# Side-chain substitutions in a minibinder against a Corynebacterium DUF6457 protein

The target is a DUF6457 domain-containing protein from Corynebacterium.

Target sequence: MQPSSETSFTVDTTPSKNNEAEKMQKMYQWLDTVCTELDIDPDILAEVVPHLLNLTRDVAHGPSRPAAPMTSFLLGLAAGRSGTSTDDWAESTLVNALHLQEIIAKNYPEAK

Starting binder: SKELIKFAKKVKKDAKIAAKSQKEIMENEDQEESEEQWNFLKAAALLFFLLGIAVYKVYKKIKDNGGEGAEEVLAIVKSN

The predicted pose of the binder on its target:
């Protein structure tokens, strides 16, 4: 008597990484929709994501984890003030993210 | 206009609720962090960035269109 379900169902015990990747893909799809509804060119995300995620890691490890989304909000305000184009917003965000990372490294050296 | 002021109040309220919920979830610095927790933090950061741009755009539109509601919106944002 052969258990016919063993191979099919045991593969399912490893897909948790695939599930997280799918959630992140759906998140980016949702953020594209959010951009459209808020009249923000979704191309901004491609330009700023690496910088914001690097900053988020440093804020979470230095100051504190809850500060990371709030810092990103402030960078968004600063970007909006810097100009009206996607290029203006991306440049503001790159410069400000790097500047804040320097401040974190100086003031929270233990966080590495 | 009253609609812009109502929108600004809603945005401030939603941001405060989101920040409080995230703070309560992620206060535990001593626990090992999972990929899921990091992905949540990344998603929140990206969403809050877009929200910051949107809030400034609304503020600027109110200010440029006569400024009548801009001080009230600023007072709402600055108030606890």
């Amino acid at each position: 008597m052969q258990p016919s379900s063993e191979t099919s169902f045991t593969v399912d015990t490893t897909p948790s990484k695939n599930n997280e990747a799918e959630k992140m893909q759906k998140m980016y799809q949702w953020l594209d929709t959010v951009c459209t509804e808020l009249d923000i060119d979704p191309d901004i995300l491609a330009e700023v994501v690496p910088h914001l995620l690097n900053l988020t890691r440093d804020v979470a490890h230095g100051p504190s984890r809850p500060a990371a989304p709030m810092t990103s909000f402030l960078l968004g305000l600063a970007a909006g003030r810097s100009g009206t184009s996607t290029d203006d917003w991306a440049e503001s965000t790159l410069v400000n993210a790097l500047h804040l990372q320097e401040i974190i490294a100086k003031n929270y050296p233990e966080a590495k | 206009s009253k609609e812009l002021i109502k929108f600004a109040k809603k945005v401030k309220k939603d941001a405060k609720i989101a920040a409080k919920s995230q703070k309560e979830i992620m206060e535990n610095e001593d626990q090992e962090e999972s990929e899921e927790q990091w992905n949540f933090l990344k998603a929140a950061a990206l969403l809050f960035f877009l929200l910051g741009i949107a809030v400034y755009k609304v503020y600027k539109k109110i200010k440029d269109n006569g400024g009548e509601g801009a001080e009230e919106v600023l007072a709402i944002v600055k108030s606890n």

All structures and effects on binding here are computed rather than measured, so they may be mistaken.

## Step 1: Ala45 to Val

Changing the binder's Ala45 to Val leaves predicted binding about the same. On helix 2, alanine rests against target Thr56; valine also reaches Ala68, Pro69 and Ser72, with a backbone hydrogen bond to the serine. The added contact brings no evident benefit, and the starting design remains the incumbent.

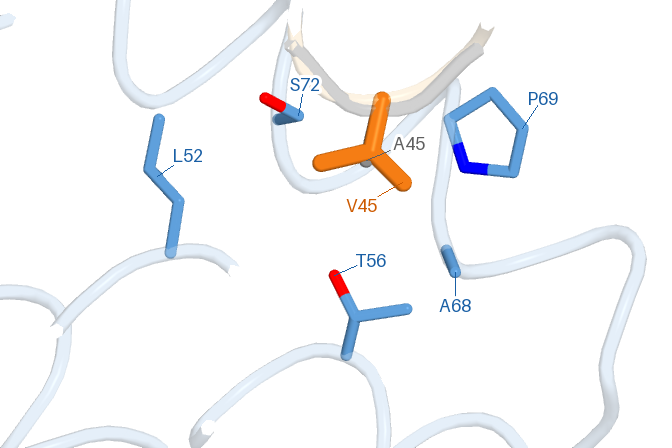
Ala45 (gray) to Val (orange), with target residues including Thr56, Ala68 and Ser72 in blue. Dashes in these pictures mark polar contacts in a single prediction; a bond that most other predictions lack is treated as absent in the text.

## Step 2: Phe49 to Val

Phe49 to Val is predicted to impair binding and is dropped. This helix 2 ring fills a largely hydrophobic target pocket. Valine still touches Leu52, Ser72 and Leu75 there, but loses Ile44, Val48, Gly76, Ala79 and Thr93, probably leaving the pocket underfilled.

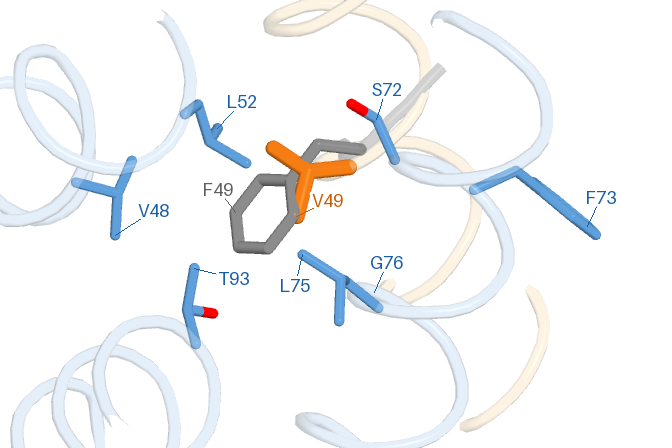
Phe49 to Val among target Val48, Leu52, Ser72 and Leu75.

## Step 3: Glu29 to Ala

Glu29 to Ala has no appreciable predicted effect. Neither side chain at this loop position holds a lasting contact with the target, and the incumbent stands.

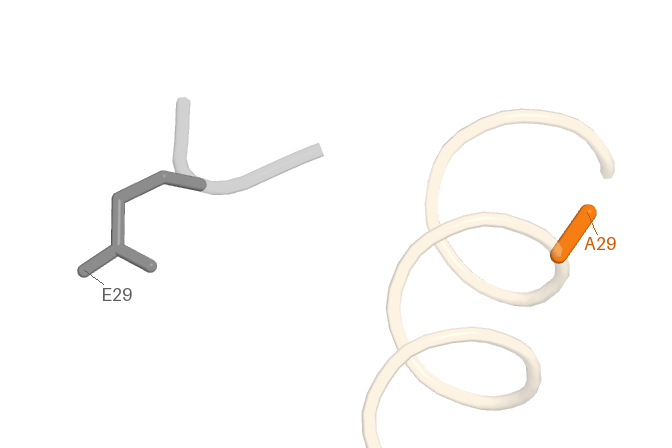
Glu29 to Ala, with the old binder overlaid on the new pose and no target residue near enough to draw.

## Step 4: Ala44 to Tyr

With Ala44 changed to Tyr, the design is expected to bind much as before. The large ring on helix 2 finds only target Pro69, which the methyl group already touches. Alanine stays.

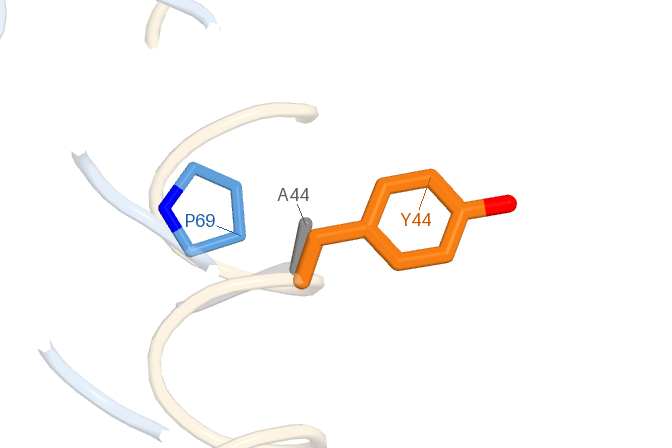
Ala44 to Tyr beside target Pro69.

## Step 5: Glu33 to Gln

Predicted binding is indifferent to Glu33 to Gln. The substitution removes a loop charge, but neither residue engages the target steadily, and it is not carried forward.

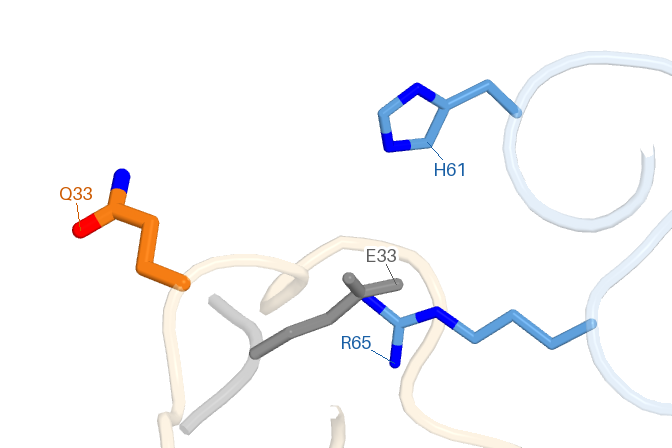
Glu33 to Gln near target His61 and Arg65.

## Step 6: Lys42 to Trp, Leu51 to Ile, Gly52 to Leu

Together, Lys42 to Trp, Leu51 to Ile and Gly52 to Leu are predicted to diminish binding severely, and all are discarded. In the incumbent's helix 2, Lys42 lies against target Leu53, Leu51 meets target Phe73, and Gly52 grazes target Phe73, Gly76 and Leu77.

The variant cannot be placed reliably, so its contacts are unknown. Leucine may not fit where glycine lets the helices approach closely, but no single substitution can be blamed.

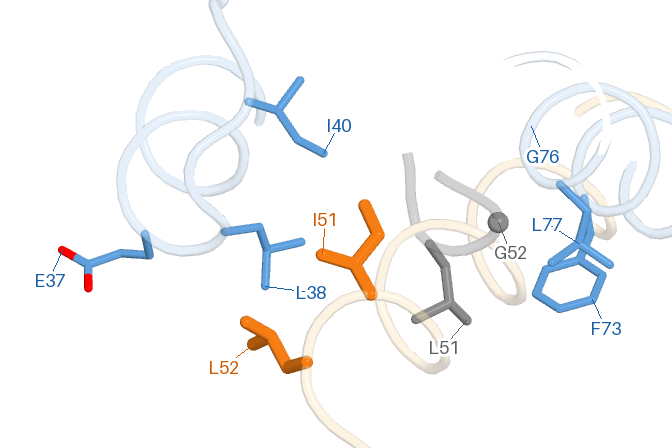
Gly52 to Leu and Leu51 to Ile, overlaid on the earlier pose, near target Phe73, Gly76 and Leu77.

## Step 7: Leu46 to Val

Leu46 to Val is predicted to improve binding, giving a new incumbent. From helix 2, leucine touches target Met27, Tyr28, Leu31, Val49, Leu52 and Leu53; valine keeps only Leu31 and Val49. Binder Asn39 and Leu47 also lose contacts.

Meanwhile helix 1 engages, with Phe7 meeting target Leu38 and Asp39, and Lys10 meeting target Glu37. The gain may therefore reflect a shift in how the binder sits.

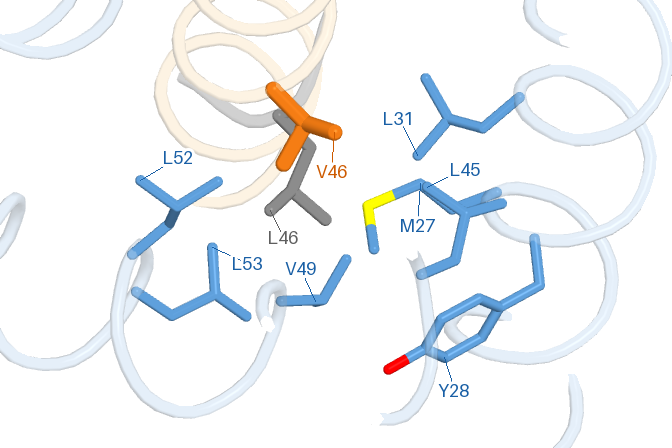
Leu46 to Val among target Met27, Leu31, Val49 and Leu53.

## Step 8: Ala45 to Val

On the new incumbent, Ala45 to Val is expected to give a far weaker binder and is rejected. Valine keeps target Thr56 and adds packing against Ala68 and Ser72, but the backbone hydrogen bond that alanine now makes to Ser72 disappears. Helix 1 loses contacts with target Glu37 and Asp39, including a salt bridge from binder Lys13.

Since this substitution is neutral beside Leu46, its cost appears to depend on Val46, whose seating may leave less room for a branched neighbour.

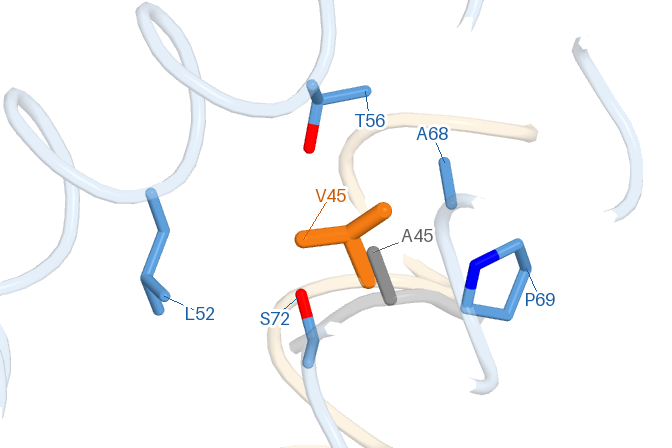
Ala45 to Val facing target Thr56, Ala68 and Ser72.

## Step 9: Glu32 to Pro

Glu32 to Pro is predicted to boost binding and is adopted. Glutamate has no stable partner on the target, and proline only brushes target Arg65, so contacts explain little. Proline restricts the backbone and may steady the loop leading into helix 2.

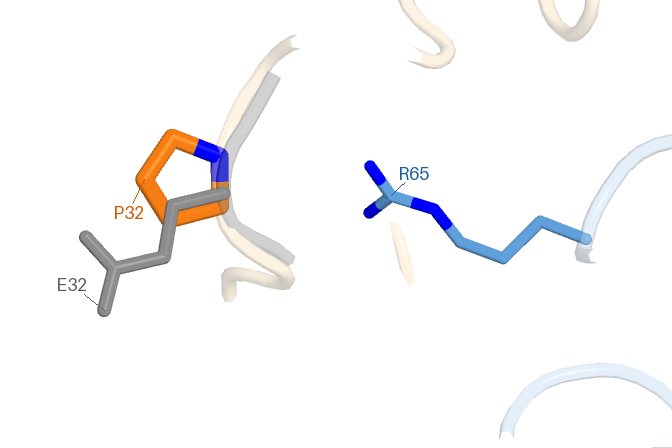
Glu32 to Pro near target Arg65.

## Step 10: Asp14 to Tyr, Val46 to Leu, Ala70 to Leu

Combining Asp14 to Tyr, Val46 to Leu and Ala70 to Leu is expected to make a stronger binder, which becomes the incumbent. On helix 1, Asp14 sits near the like charge of target Glu37; tyrosine instead hydrogen-bonds to that glutamate and lies against it and target Val34 and Leu38. Binder Lys10 gains a salt bridge to the same glutamate.

Leu46 recovers target Met27, Leu52 and Leu53, while binder Ala45 loses its hydrogen bond to target Ser72. Position 70, on helix 3, has no persistent target contact either way. Relief of charge repulsion is plausible, but the contributions cannot be separated.

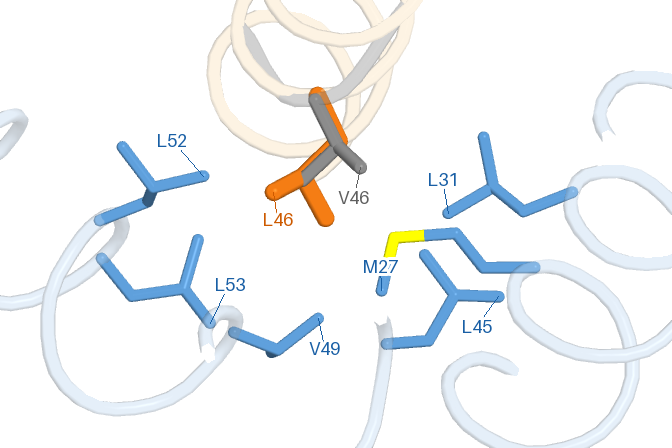
Val46 to Leu among target Met27, Leu31, Leu52 and Leu53.

## Step 11: Lys13 to Glu

Lys13 to Glu makes little difference to predicted binding, so lysine stays. A helix 1 salt bridge to target Glu37 becomes a pairing of like charges. Solvent may screen this spot, which also cautions against crediting step 10 to charge alone.

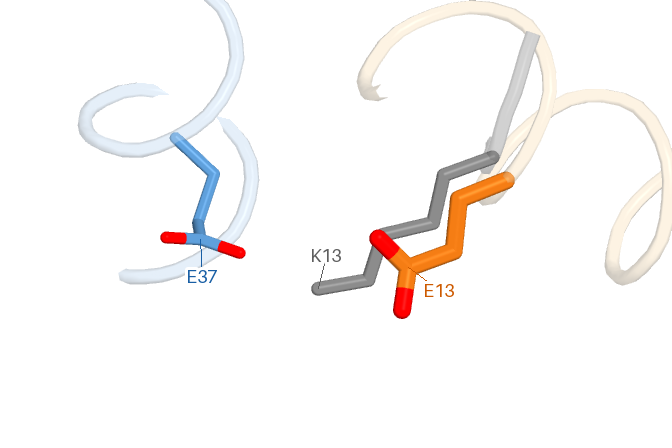
Lys13 to Glu beside target Glu37.

## Step 12: Trp38 to Thr

Replacing Trp38 with Thr leaves expected binding level, and the incumbent is retained. Early in helix 2, the indole covers target Thr56 and Arg57, whereas threonine makes no sustained contact. That packing seems dispensable.

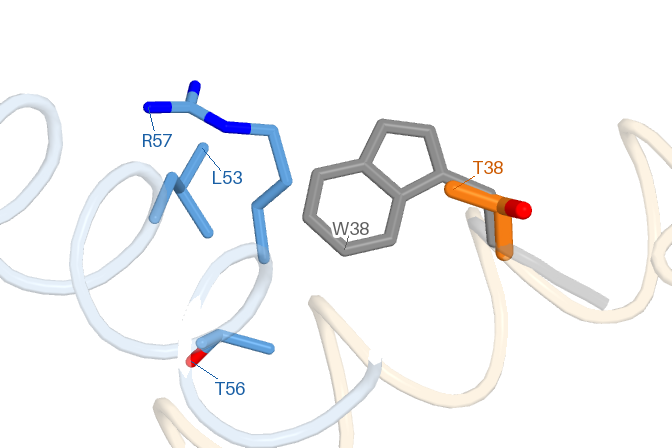
Trp38 to Thr near target Leu53, Thr56 and Arg57.

## Step 13: Lys10 to Ser, Leu46 to Lys, Ile53 to Tyr

The variant carrying Lys10 to Ser, Leu46 to Lys and Ile53 to Tyr is expected to be a weaker binder and is set aside. Ser10 gives up the salt bridge to target Glu37. Lys46 loses target Met27 and Leu52 and brings a charge into a hydrophobic patch. On helix 2, Tyr53 keeps the backbone hydrogen bond to target Gly76 but trades target Ile40 for Ala79 and Gly80.

Burying the lysine is a likely cost, though either other substitution could contribute.

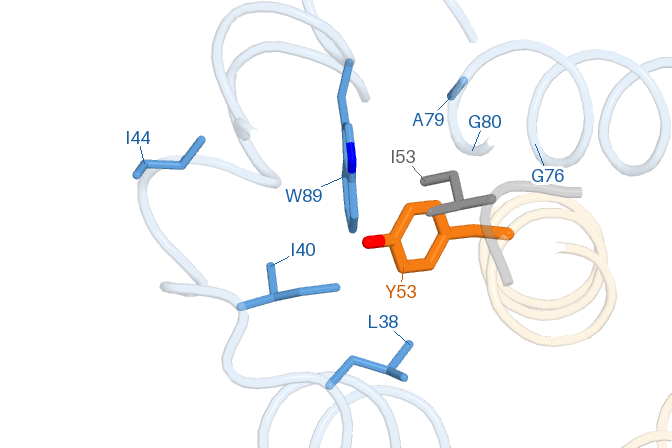
Ile53 to Tyr among target Ile40, Gly76, Ala79 and Trp89.

## Step 14: Glu29 to Asp, Gln31 to Glu, Asn39 to Glu

No clear change in binding is predicted for Glu29 to Asp, Gln31 to Glu and Asn39 to Glu together. In the loop, Asp29 keeps target Pro66 and adds a salt bridge and backbone hydrogen bond to target Arg65, to which position 31 stays bonded.

On helix 2, Glu39 settles against target Lys23, which asparagine only skims, and binder Glu35 pairs with that lysine. The new ion pairs may barely repay the cost of shedding water. None of the substitutions is kept.

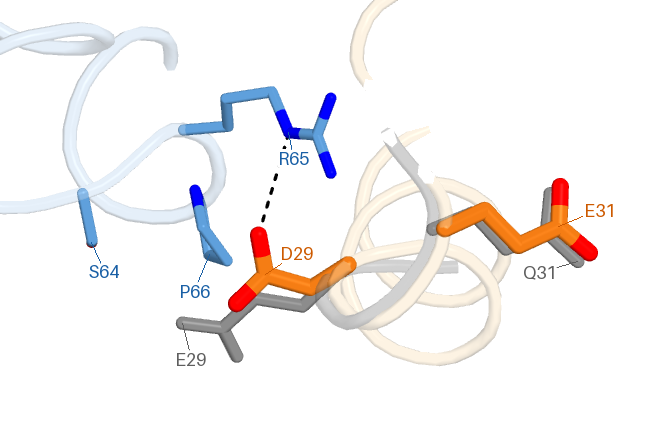
Glu29 to Asp and Gln31 to Glu beside target Ser64, Arg65 and Pro66.

## Step 15: Tyr14 to Thr

Tyr14 to Thr is predicted to bind about as well as the incumbent, which stands. Threonine retains target Leu38 but loses Val34 and Glu37, while binder Ile17 picks up target Trp30 amid other small rearrangements. The ring and its hydrogen bond thus appear unnecessary for preserving the gain of step 10.

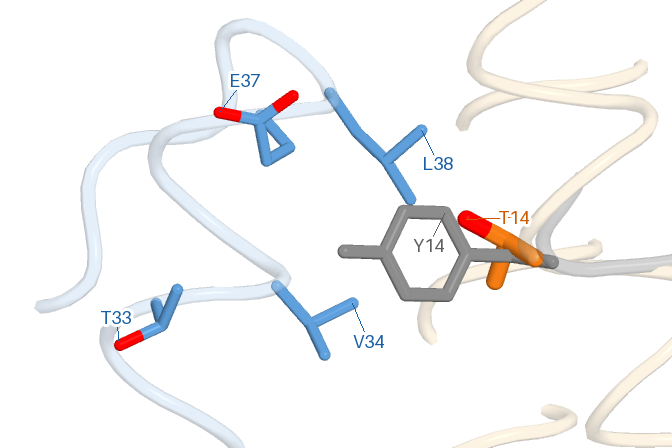
Tyr14 to Thr near target Val34, Glu37 and Leu38.

## Step 16: Gln22 to Leu

Predicted binding holds steady with Gln22 to Leu. This helix 1 glutamine hydrogen-bonds to the backbone of target Pro66 and touches Pro69; leucine instead leans on target Pro66 and Met70. The exchange looks even, and glutamine remains.

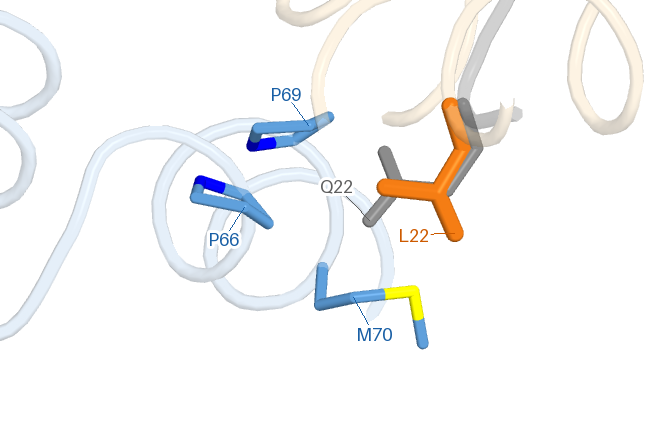
Gln22 to Leu beside target Pro66, Pro69 and Met70.

## Step 17: Leu41 to Val

Shortening Leu41 to Val is expected to leave binding essentially unchanged and is not adopted. From helix 2, leucine contacts target Thr56, Arg65, Ala68 and Pro69, a patch valine scarcely reaches. Binder Ala44 now meets target Pro69, perhaps compensating.

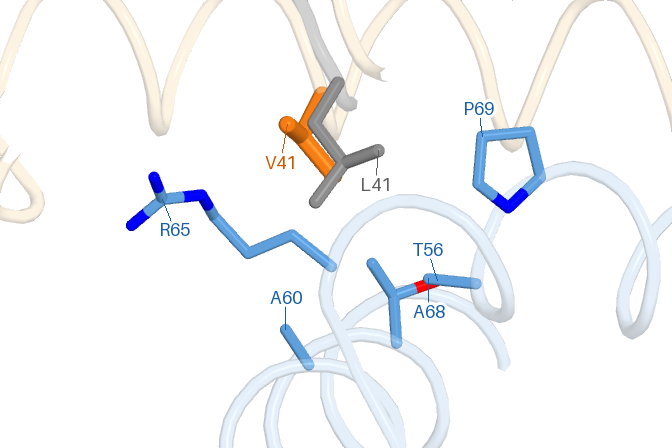
Leu41 to Val among target Thr56, Arg65, Ala68 and Pro69.

## Step 18: Phe7 to Met

Phe7 to Met neither improves nor impairs predicted binding noticeably, so phenylalanine stays. Both side chains reach target Leu38 from helix 1, and methionine adds target Asp39. Either hydrophobic residue seems adequate.

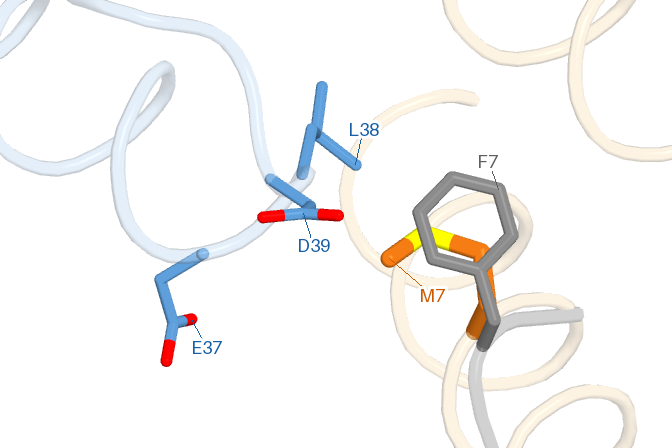
Phe7 to Met near target Glu37, Leu38 and Asp39.

## The resulting design and what the target favors

The best design is the incumbent from step 10, which is expected to be a far stronger binder than the start. It carries Asp14 to Tyr, Glu32 to Pro and Ala70 to Leu, with position 46 back at leucine.

Final binder: SKELIKFAKKVKKYAKIAAKSQKEIMENEDQPESEEQWNFLKAAALLFFLLGIAVYKVYKKIKDNGGEGLEEVLAIVKSN

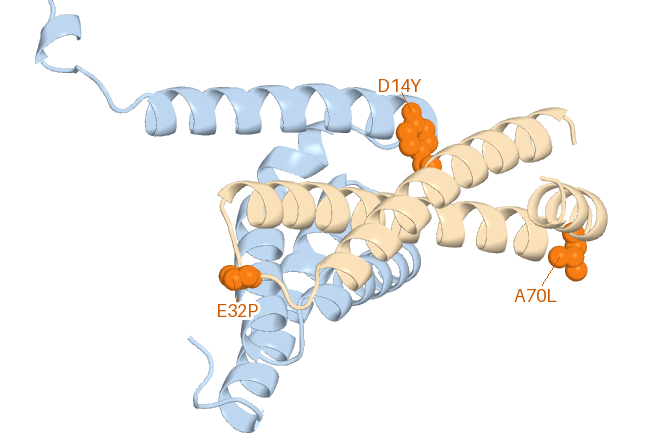
The final complex, with the target pale blue, the binder pale orange and side chains that differ from the start as orange spheres.

The predictions favor a hydrophobic helix 2 laid against the target's helices. Binder position 49 wants a large side chain such as phenylalanine for the pocket around target Val48, Leu52 and Leu75. Binder position 46 suits leucine or valine, and 45 is safest as alanine. Binder Phe48, Leu50, Ile53 and Val55 extend this face, and Lys57 pairs with target Asp39, though none is tested alone.

Around that core, the predictions favor proline at binder position 32 and accept tyrosine or threonine at 14, facing target Leu38. Binder positions 7, 13, 22, 38, 41 and 44 tolerate the alternatives tried, and extra peripheral salt bridges bring no predicted gain.

The predictions argue against shrinking the binder's Phe49 or placing valines at both 45 and 46. Less certainly, because the evidence comes from combined substitutions, they discourage a charge at 46 and bulk at Gly52.